# Shaping an antibody interface against Rof

The starting design is an antibody Fv set against Rof, a transcriptional antiterminator from Gammaproteobacteria.

Target: MSNGDHYTPIDCGLYSNFELAILRGWRLQVTWQDNSGLDHIELLRPRDLQTRDHAEYLIAERGDGERIEIRLDRIREAQRREEEN

Starting design: VH: QVQLVESGGGVVRPGRSLRLSCAASGFTFSDHEMNWVRQAPGKGLEWVAYISPGGSDTYYRDSVKGRFTISRDDSKNTLYLQMNSLRTEDTAVYYCAREPLPPITSPELQWGMDVWGLGTTVTVSS VL: DIVMTQSPLSLSVTPGEPASISCRSSQSLTYNDKFNFVDWYLQKPGHSPQLLIYLASNRASGVPDRFSGSGSGTEYTLKISRVEAEDVGVYYCMQSIQSPLTFGQGTKLEIK

Folding the sequences together gives this model.
Amino acid sequence: MSNGDHYTPIDCGLYSNFELAILRGWRLQVTWQDNSGLDHIELLRPRDLQTRDHAEYLIAERGDGERIEIRLDRIREAQRREEEN
Amino acid sequence: QVQLVESGGGVVRPGRSLRLSCAASGFTFSDHEMNWVRQAPGKGLEWVAYISPGGSDTYYRDSVKGRFTISRDDSKNTLYLQMNSLRTEDTAVYYCAREPLPPITSPELQWGMDVWGLGTTVTVSS
Amino acid sequence: DIVMTQSPLSLSVTPGEPASISCRSSQSLTYNDKFNFVDWYLQKPGHSPQLLIYLASNRASGVPDRFSGSGSGTEYTLKISRVEAEDVGVYYCMQSIQSPLTFGQGTKLEIK
């Protein structure tokens, strides 16, 4: 396991914010860092939270319905955006 | 300073219309869910209507559905309630109220209607 | 619609003594065994409502720690550990789990 792969659990309050966003069906503008260190900003609809391999992931959908999974400790920022195309 | 100020209340006869406005300042209005809540004289609080950020979702209590329309103009930081076919039962003080929207990555959990306006009085009498 | 029933509807308290207000819902307000969708509001005489407690047990900003909330399922309680003169007004519980949002009837708190 490299330093880049080590999962650090997020604050339980932050975890709860994602649970509430899923419950309410919010769209989130999410800023997250991929494995190469590149930042992405995407408008996503969070659908689930999953725990596996000692890490926690946000399961979300892009505007075209494509599924994306983001490890929670790689999310730099998330904010509700309800701008529909 | 975060503030909501309602206007547009008045005295009207049944069957007439009024449009209430709620001017927001001190926060990013476009990011927030907004509600109208009313209170008849000597009575308790009654939720009236809800609007999502961007305005795509609206919900109404059954007794006003089809008569009232909630809307928002985010460029003017203003929430509206168009009230048509007014009835004596609609007599109340009308409040606008904000729901909080902290950044999701903030550890602060915030919920509820955390900012309320001063209210505007609507009286419907014959 | 979810019915919210407050008890008592009126309460007269000597300053410095505790007060307790209950709210019962017609169906569970608990989601995921974790979130309890009840908020408490105070309306002081001549003022608009103000948020006291959200999600059953969280104090809103600026609310003194003598106010606390608890409960789950269909039963919720607001407690004031030591009532002060500024606490007079009408207290409302409200459920926020589903539309339409519904309030209890209110509990009027007075100083004896």
């Amino acid at each position: 396991m490299s330093n880049g792969d080590h999962y650090t659990p997020i604050d339980c309050g932050l975890y709860s914010n994602f649970e509430l966003a899923i419950l309410r069906g919010w769209r989130l503008q999410v800023t997250w860092q991929d494995n190469s260190g590149l930042d992405h900003i995407e408008l996503l609809r969070p659908r689930d939270l999953q725990t596996r391999d000692h890490a926690e992931y946000l399961i979300a959908e892009r505007g075209d319905g494509e599924r994306i999974e983001i490890r929670l400790d790689r999310i730099r920022e998330a904010q509700r955006r309800e701008e529909e195309n | 300073q975060v503030q909501l100020v309602e206007s547009g209340g008045g005295v009207v006869r049944p069957g007439r219309s009024l449009r209430l406005s709620c001017a927001a300042s001190g926060f990013t209005f476009s990011d927030h869910e907004m509600n109208w809540v009313r209170q008849a004289p000597g009575k308790g609080l009654e939720w009236v209507a809800y609007i999502s950020p961007g305005g795509s979702d609206t919900y109404y209590r059954d007794s006003v559905k089809g008569r009232f329309t909630i809307s928002r103009d985010d460029s003017k930081n203003t929430l509206y309630l168009q009230m048509n076919s007014l009835r004596t039962e609609d007599t109340a003080v009308y409040y606008c109220a904000r729901e909080p929207l902290p950044p999701i990555t903030s550890p602060e959990l915030q919920w509820g209607m955390d900012v309320w306006g001063l209210g505007t009085t609507v009286t419907v009498s014959s | 619609d979810i019915v919210m029933t407050q008890s008592p509807l009126s309460l007269s308290v000597t300053p410095g003594e505790p007060a307790s207000i209950s709210c019962r819902s017609s169906q569970s307000l608990t989601y995921n065994d974790k979130f309890n969708f009840v908020d408490w509001y105070l309306q002081k005489p001549g003022h608009s409502p103000q948020l006291l407690i959200y999600l059953a047990s969280n104090r809103a900003s600026g609310v003194p720690d003598r106010f606390s909330g608890s409960g789950s399922g269909t039963e919720y309680t607001l407690k004031i550990s030591r009532v002060e003169a500024e606490d007079v007004g009408v207290y409302y519980c409200m459920q926020s789990i589903q539309s339409p949002l519904t309030f209890g009837q209110g509990t009027k708190l007075e100083i004896k």

Residues are numbered sequentially along each chain, not by an antibody scheme. All structures and binding outcomes here come from computation, not measurement.

In CDR-H3, heavy-chain I104 nestles among Rof N17, F18, W26, L28 and A78, while heavy-chain W111 lies against Rof L20, R24 and W26. CDR-L1 covers the helix bearing Rof S16, E19, L20 and L23. Salt bridges join heavy-chain E33 to Rof R80 and light-chain K34 to Rof E19. This design is our first lead.

## Design 1

What heavy-chain W111→D produces is weaker predicted binding. Tryptophan covers Rof L20, R24 and W26, whereas the aspartate variant cannot be placed reliably. A small, charged group probably suits this largely nonpolar patch poorly.

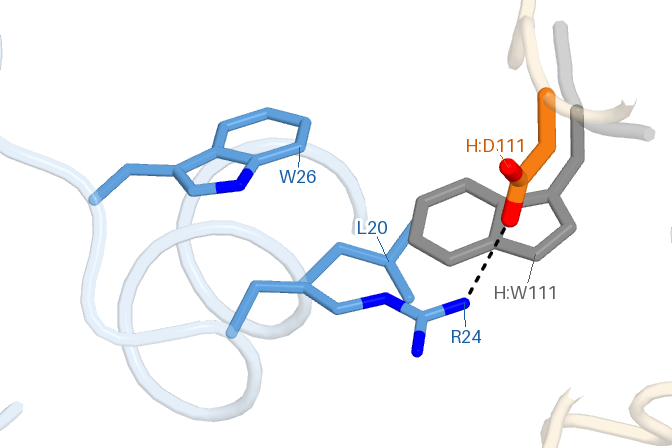
Heavy-chain W111→D beside Rof L20, R24 and W26, with the old side chain gray, the new orange and target residues blue. Each close-up shows one of several predicted models, with close polar atoms joined by dashes; only those that persist from model to model count as bonds in the text.

## Design 2

After light-chain Y31→L, the binder is predicted to hold Rof more tightly than the current lead does. Both side chains touch Rof L23, but leucine may make the snugger hydrophobic fit. Light-chain N32 and F35 now reach L23 too, while light-chain F37 leaves it. This becomes the current lead.

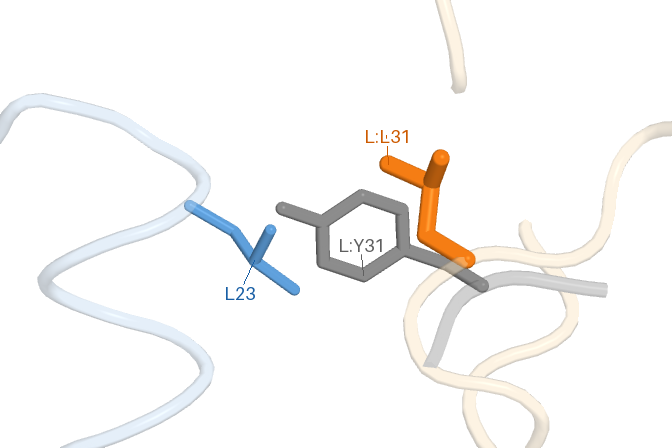
Light-chain Y31→L beside Rof L23.

## Design 3

Compared with the current lead, the binder carrying heavy-chain S52→N, P103→R and W111→F shows essentially no change in predicted affinity. The arginine hydrogen-bonds to Rof Q79, the smaller phenylalanine loses Rof L20, and position 52 stays unengaged. Gain and loss may cancel, and nothing is kept.

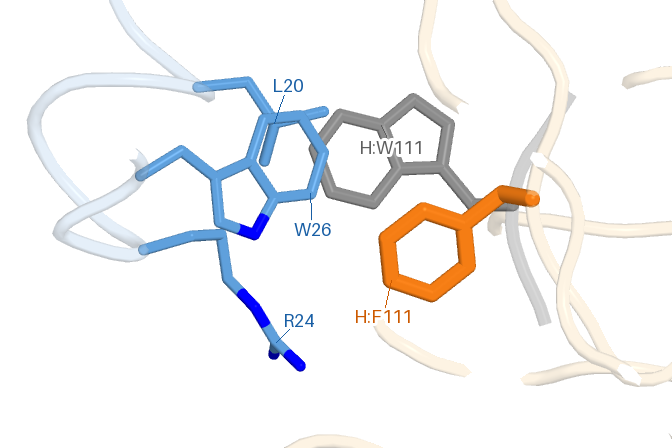
Heavy-chain W111→F beside Rof L20, R24 and W26.

## Design 4

The modelled interaction between Rof and the variant with heavy-chain P53→H and T105→N suffers. In the lead, the proline touches Rof E82 and the threonine Rof E77. The variant's placement is uncertain, so we cannot tell which change matters.

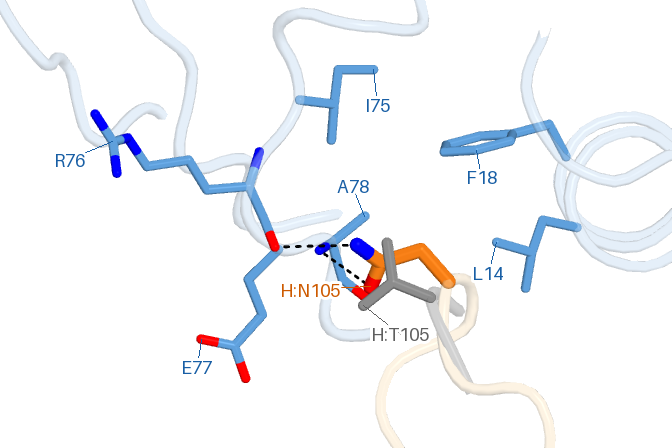
Heavy-chain T105→N near Rof F18, E77 and A78.

## Design 5

What heavy-chain S52→R and W111→F produce is about the same predicted binding. Phenylalanine again keeps Rof R24 and W26 but misses L20. The arginine brings a positive charge near Rof R80, itself positive, with no evident net penalty. The lead stands.

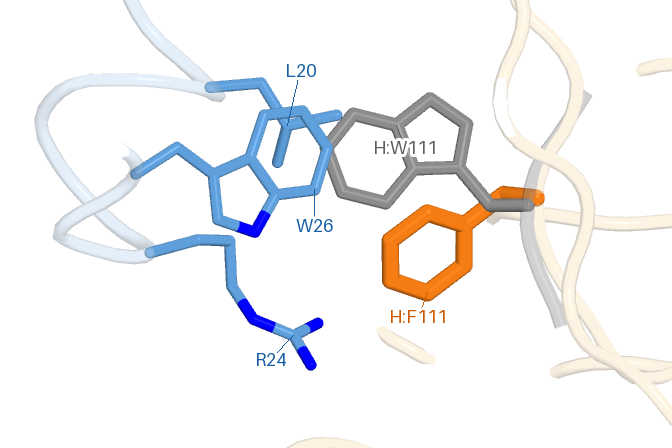
Heavy-chain W111→F with Rof L20, R24 and W26.

## Design 6

After light-chain K34→G, the binder is expected to hold Rof far more loosely than the current lead does. Lysine hydrogen-bonds to Rof S16 and pairs with E19. Glycine has no side chain for either job and may also loosen the loop; no dependable pose emerges.

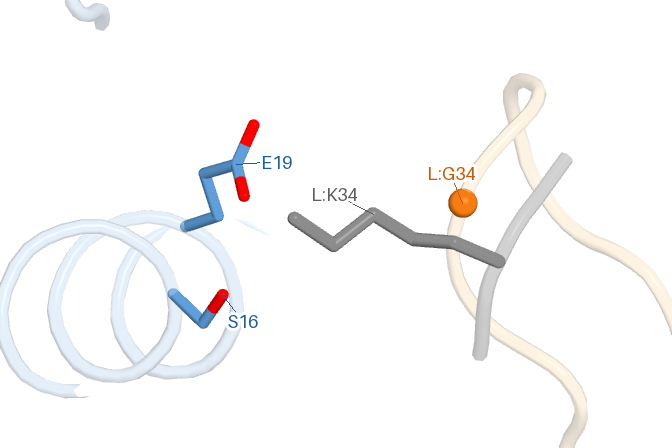
Light-chain K34→G beside Rof S16 and E19.

## Design 7

Compared with the current lead, the binder carrying heavy-chain P103→R and I104→V with light-chain A60→Y shows a large gain in predicted affinity. Where proline only grazes Rof A78, arginine forms a salt bridge with Rof E77 and a hydrogen bond with Q79. Neighbouring heavy-chain P102 now meets Rof W26 and bonds backbone to backbone with R80. Valine keeps isoleucine's contacts, and light-chain position 60 makes no lasting contact either way. All three substitutions are carried forward.

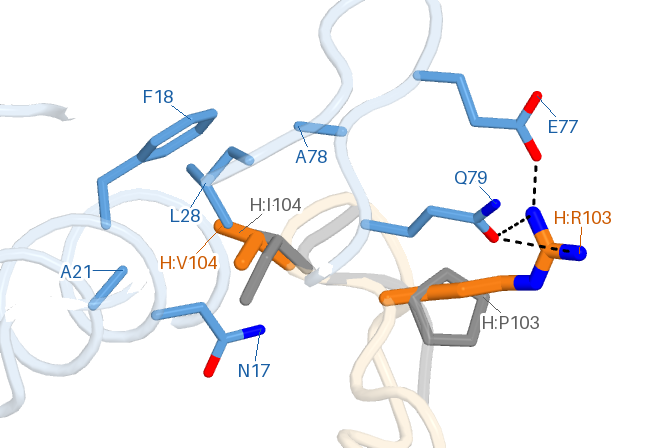
Heavy-chain I104→V and P103→R among Rof N17, F18, L28, E77, A78 and Q79.

## Design 8

With heavy-chain P102→Y and L109→T and light-chain L31→F, the predicted interaction suffers badly. The original residues rest, respectively, on Rof W26 and R80, on N17, and on L23. The new aromatic rings may crowd the interface, but the structure is too uncertain to say.

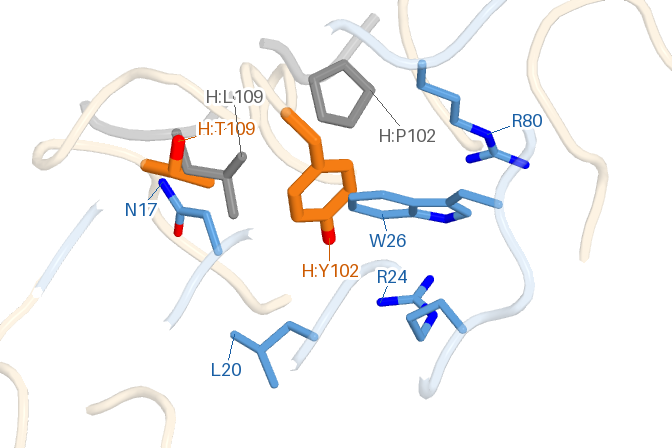
Heavy-chain P102→Y and L109→T near Rof N17, W26 and R80.

## Design 9

What the reversion heavy-chain V104→I produces is much weaker predicted binding. Both residues touch Rof N17, F18, W26, L28 and A78 and make the same backbone hydrogen bonds, so the contacts do not explain the drop. Valine clearly matters in this lead, perhaps because the pocket is tight for isoleucine's extra carbon.

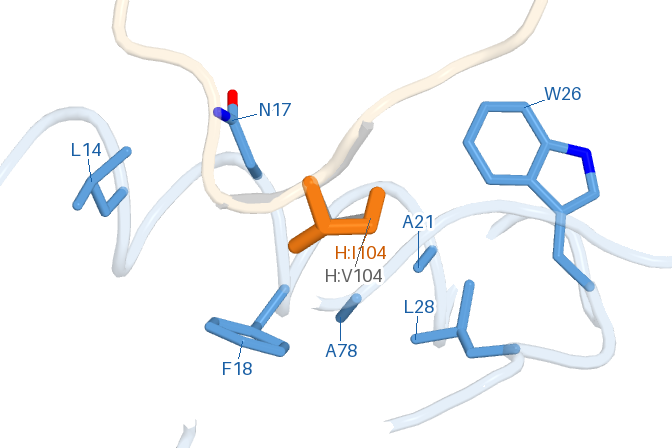
Heavy-chain V104→I among Rof N17, F18, A21, W26, L28 and A78.

## Design 10

After the reversion heavy-chain R103→P, the modelled binder holds Rof far more loosely than the current lead does. The links to Rof E77 and Q79 vanish, as do hydrogen bonds from heavy-chain P102 and T105 to Rof's backbone. Arginine thus appears both to bind directly and to help seat its neighbours.

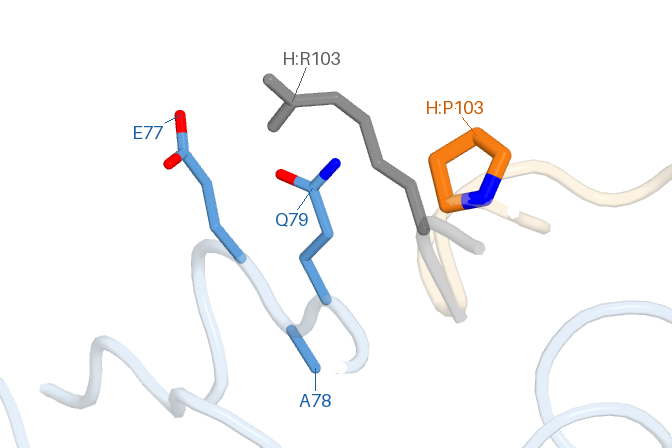
Heavy-chain R103→P beside Rof E77, A78 and Q79.

## Design 11

Against the current lead, the binder carrying heavy-chain P53→L and T105→G with light-chain L55→Y shows a large loss of predicted affinity. In the lead, the proline touches Rof E82, the leucine skims Rof L20, and the threonine hydrogen-bonds to the backbone of Rof A78. Losing that bond is a plausible cause, but three changes and an unresolved pose leave the question open.

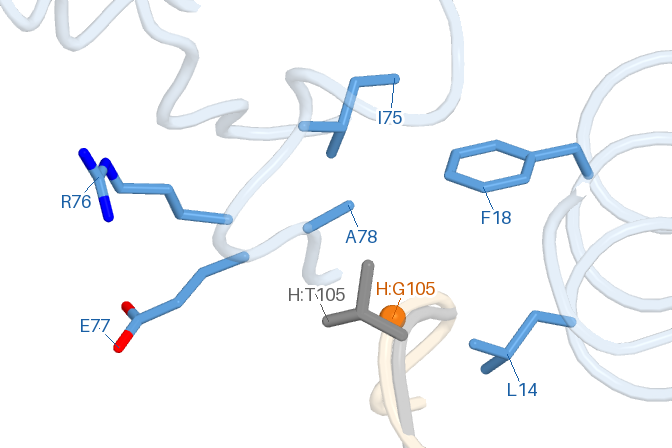
Heavy-chain T105→G near Rof F18, E77 and A78.

## Design 12

The computed interaction between Rof and the variant with heavy-chain S52→R and light-chain N32→V benefits. Valine replaces a polar amide against Rof L23, while the arginine again sits near the like-charged Rof R80. The hydrophobic match seems the likelier explanation, though neither substitution is tested alone. Both enter the current lead.

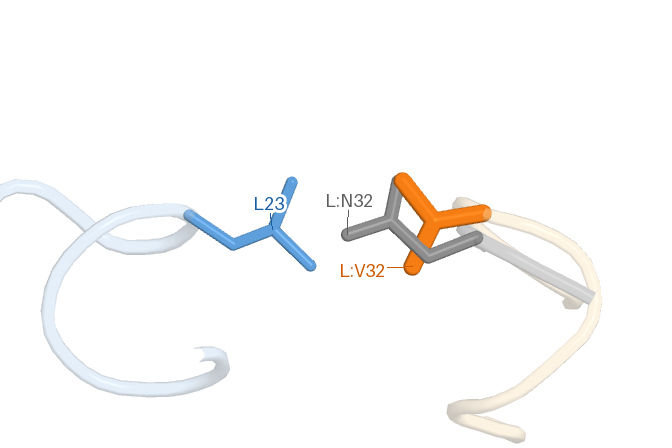
Light-chain N32→V beside Rof L23.

## Design 13

What heavy-chain R103→S and light-chain I97→Y produce is weaker predicted binding. Serine trades arginine's packing against Rof Q79 for a hydrogen bond to the backbone of Rof A78, and tyrosine loses isoleucine's faint contact with Rof R24. This fits a preference for arginine at 103, although tyrosine may share the cost.

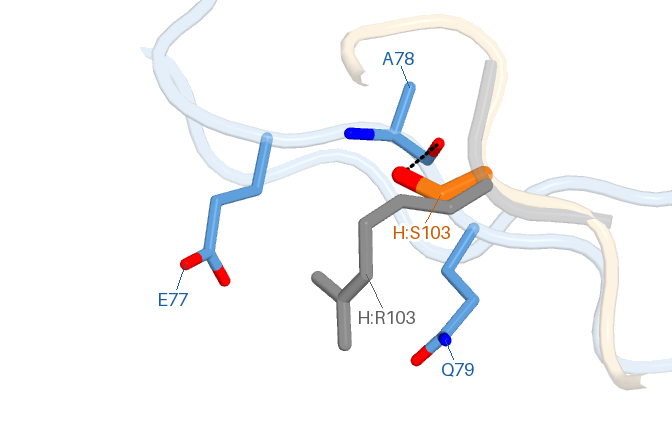
Heavy-chain R103→S beside Rof E77, A78 and Q79.

## Design 14

After heavy-chain P102→M and S106→F, the binder is predicted to hold Rof much more loosely than the current lead does. The lead's proline lies against Rof W26 and R80, and its serine makes a backbone hydrogen bond to Rof N17. The variant finds no convincing position; lost rigidity or added bulk could disturb the loop.

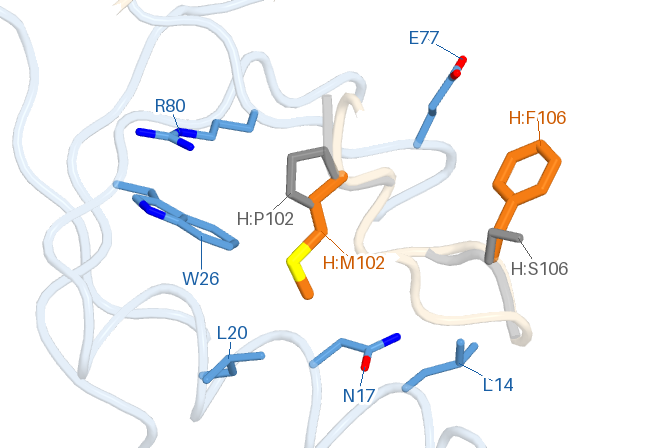
Heavy-chain P102→M and S106→F near Rof N17, W26 and R80.

## Design 15

Compared with the current lead, the binder carrying heavy-chain E33→T and L101→I with light-chain F35→L shows a loss of predicted affinity. Threonine gives up the salt bridge to Rof R80, and isoleucine only brushes Rof Q79. Where phenylalanine spans Rof S16, E19, L20 and L23, leucine reaches just L20. Any of these losses could contribute.

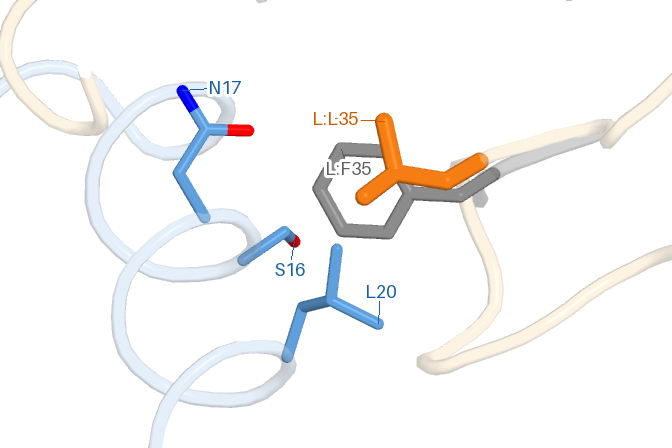
Light-chain F35→L near Rof S16, N17 and L20, with the old binder laid onto the new pose.

## Design 16

With heavy-chain P102→V and S106→H and light-chain F35→Y, the modelled interaction suffers. Both heavy-chain positions keep their contacts. Tyrosine gains a hydrogen bond to Rof N17 but retains only L20 of its old partners, and light-chain K34 loses Rof S16 and E19. The added hydroxyl may shift CDR-L1, buying one bond at the expense of others.

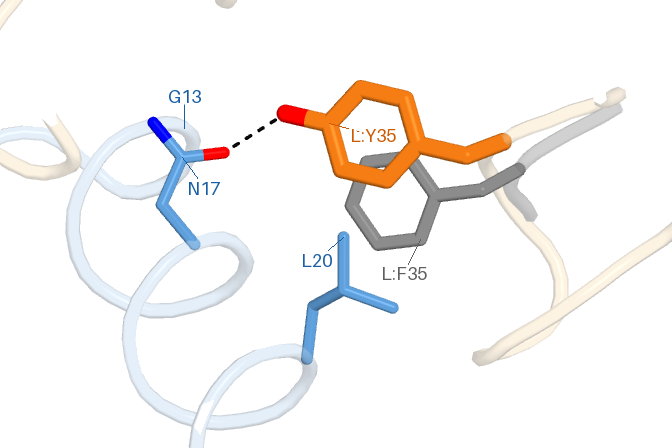
Light-chain F35→Y near Rof G13, N17 and L20, with the old binder laid onto the new pose.

## Design 17

What heavy-chain E33→M with light-chain F35→L and I97→P produces is far weaker predicted binding. Methionine cannot replace the charge pairing with Rof R80, leucine offers Rof's helix less surface, and proline may distort CDR-L3 near Rof R24. Without a trustworthy pose, these remain inferences.

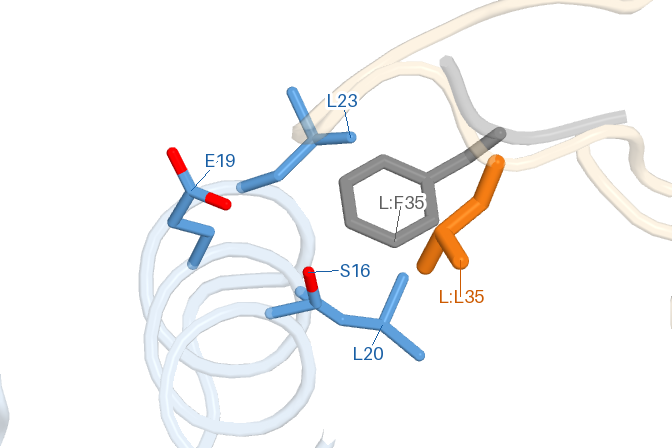
Light-chain F35→L near Rof S16, E19, L20 and L23, with the variant laid onto the earlier design's pose.

## Design 18

After light-chain K34→N, the binder is expected to hold Rof more loosely than the current lead does. Asparagine keeps the hydrogen bond to Rof S16 but loses the salt bridge to E19, and light-chain L31 and V32 slip off Rof L23. Together with the glycine result, this suggests that the positive charge matters.

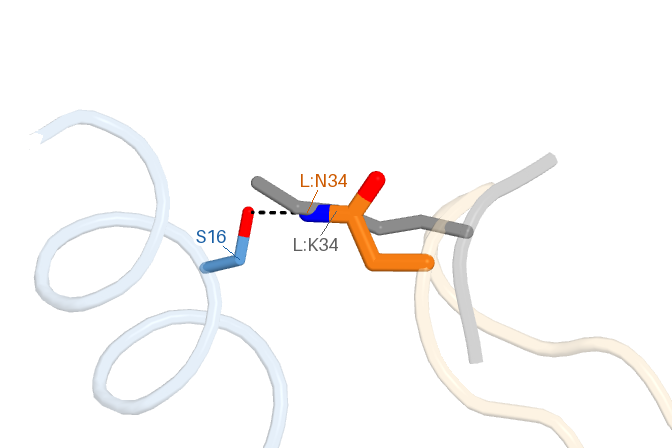
Light-chain K34→N beside Rof S16, with the old binder laid onto the new pose.

## What Rof wants from a binder

Design 12 is the best overall, with far stronger predicted binding than the start. It carries heavy-chain S52→R, P103→R and I104→V, and light-chain Y31→L, N32→V and A60→Y.

Final design: VH: QVQLVESGGGVVRPGRSLRLSCAASGFTFSDHEMNWVRQAPGKGLEWVAYIRPGGSDTYYRDSVKGRFTISRDDSKNTLYLQMNSLRTEDTAVYYCAREPLPRVTSPELQWGMDVWGLGTTVTVSS VL: DIVMTQSPLSLSVTPGEPASISCRSSQSLTLVDKFNFVDWYLQKPGHSPQLLIYLASNRYSGVPDRFSGSGSGTEYTLKISRVEAEDVGVYYCMQSIQSPLTFGQGTKLEIK

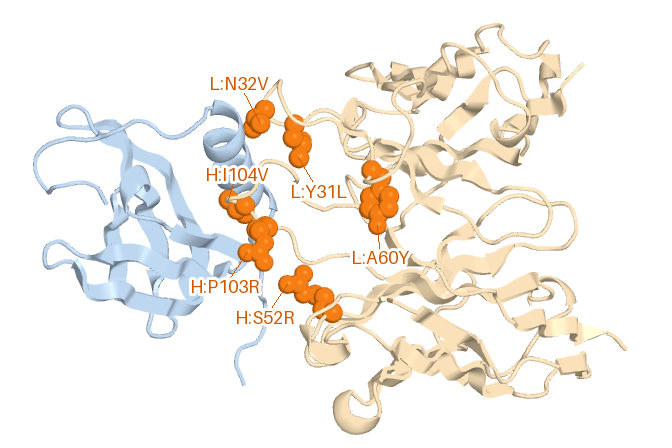
The final complex, with Rof pale blue, the binder pale orange and side chains that differ from the start as orange spheres.

In the heavy chain, the predictions favor a compact valine at 104, in the pocket around Rof F18 and W26, and arginine at 103, alongside Rof Q79. Single reversions support both, although the salt bridge to Rof E77 does not persist in the final model. Heavy-chain 111 appears to need an aromatic ring. Keeping heavy-chain E33, P102, T105 and S106 is also favored, on evidence from combined substitutions only.

In the light chain, the predictions favor aliphatic residues at 31 and probably 32 against Rof L23, lysine at 34 opposite Rof E19, and, less certainly, phenylalanine at 35 across the helix. They argue against removing the charge partners of Rof E19 and R80, placing an acid on the patch around Rof L20 and W26, or adding bulk at heavy-chain 104.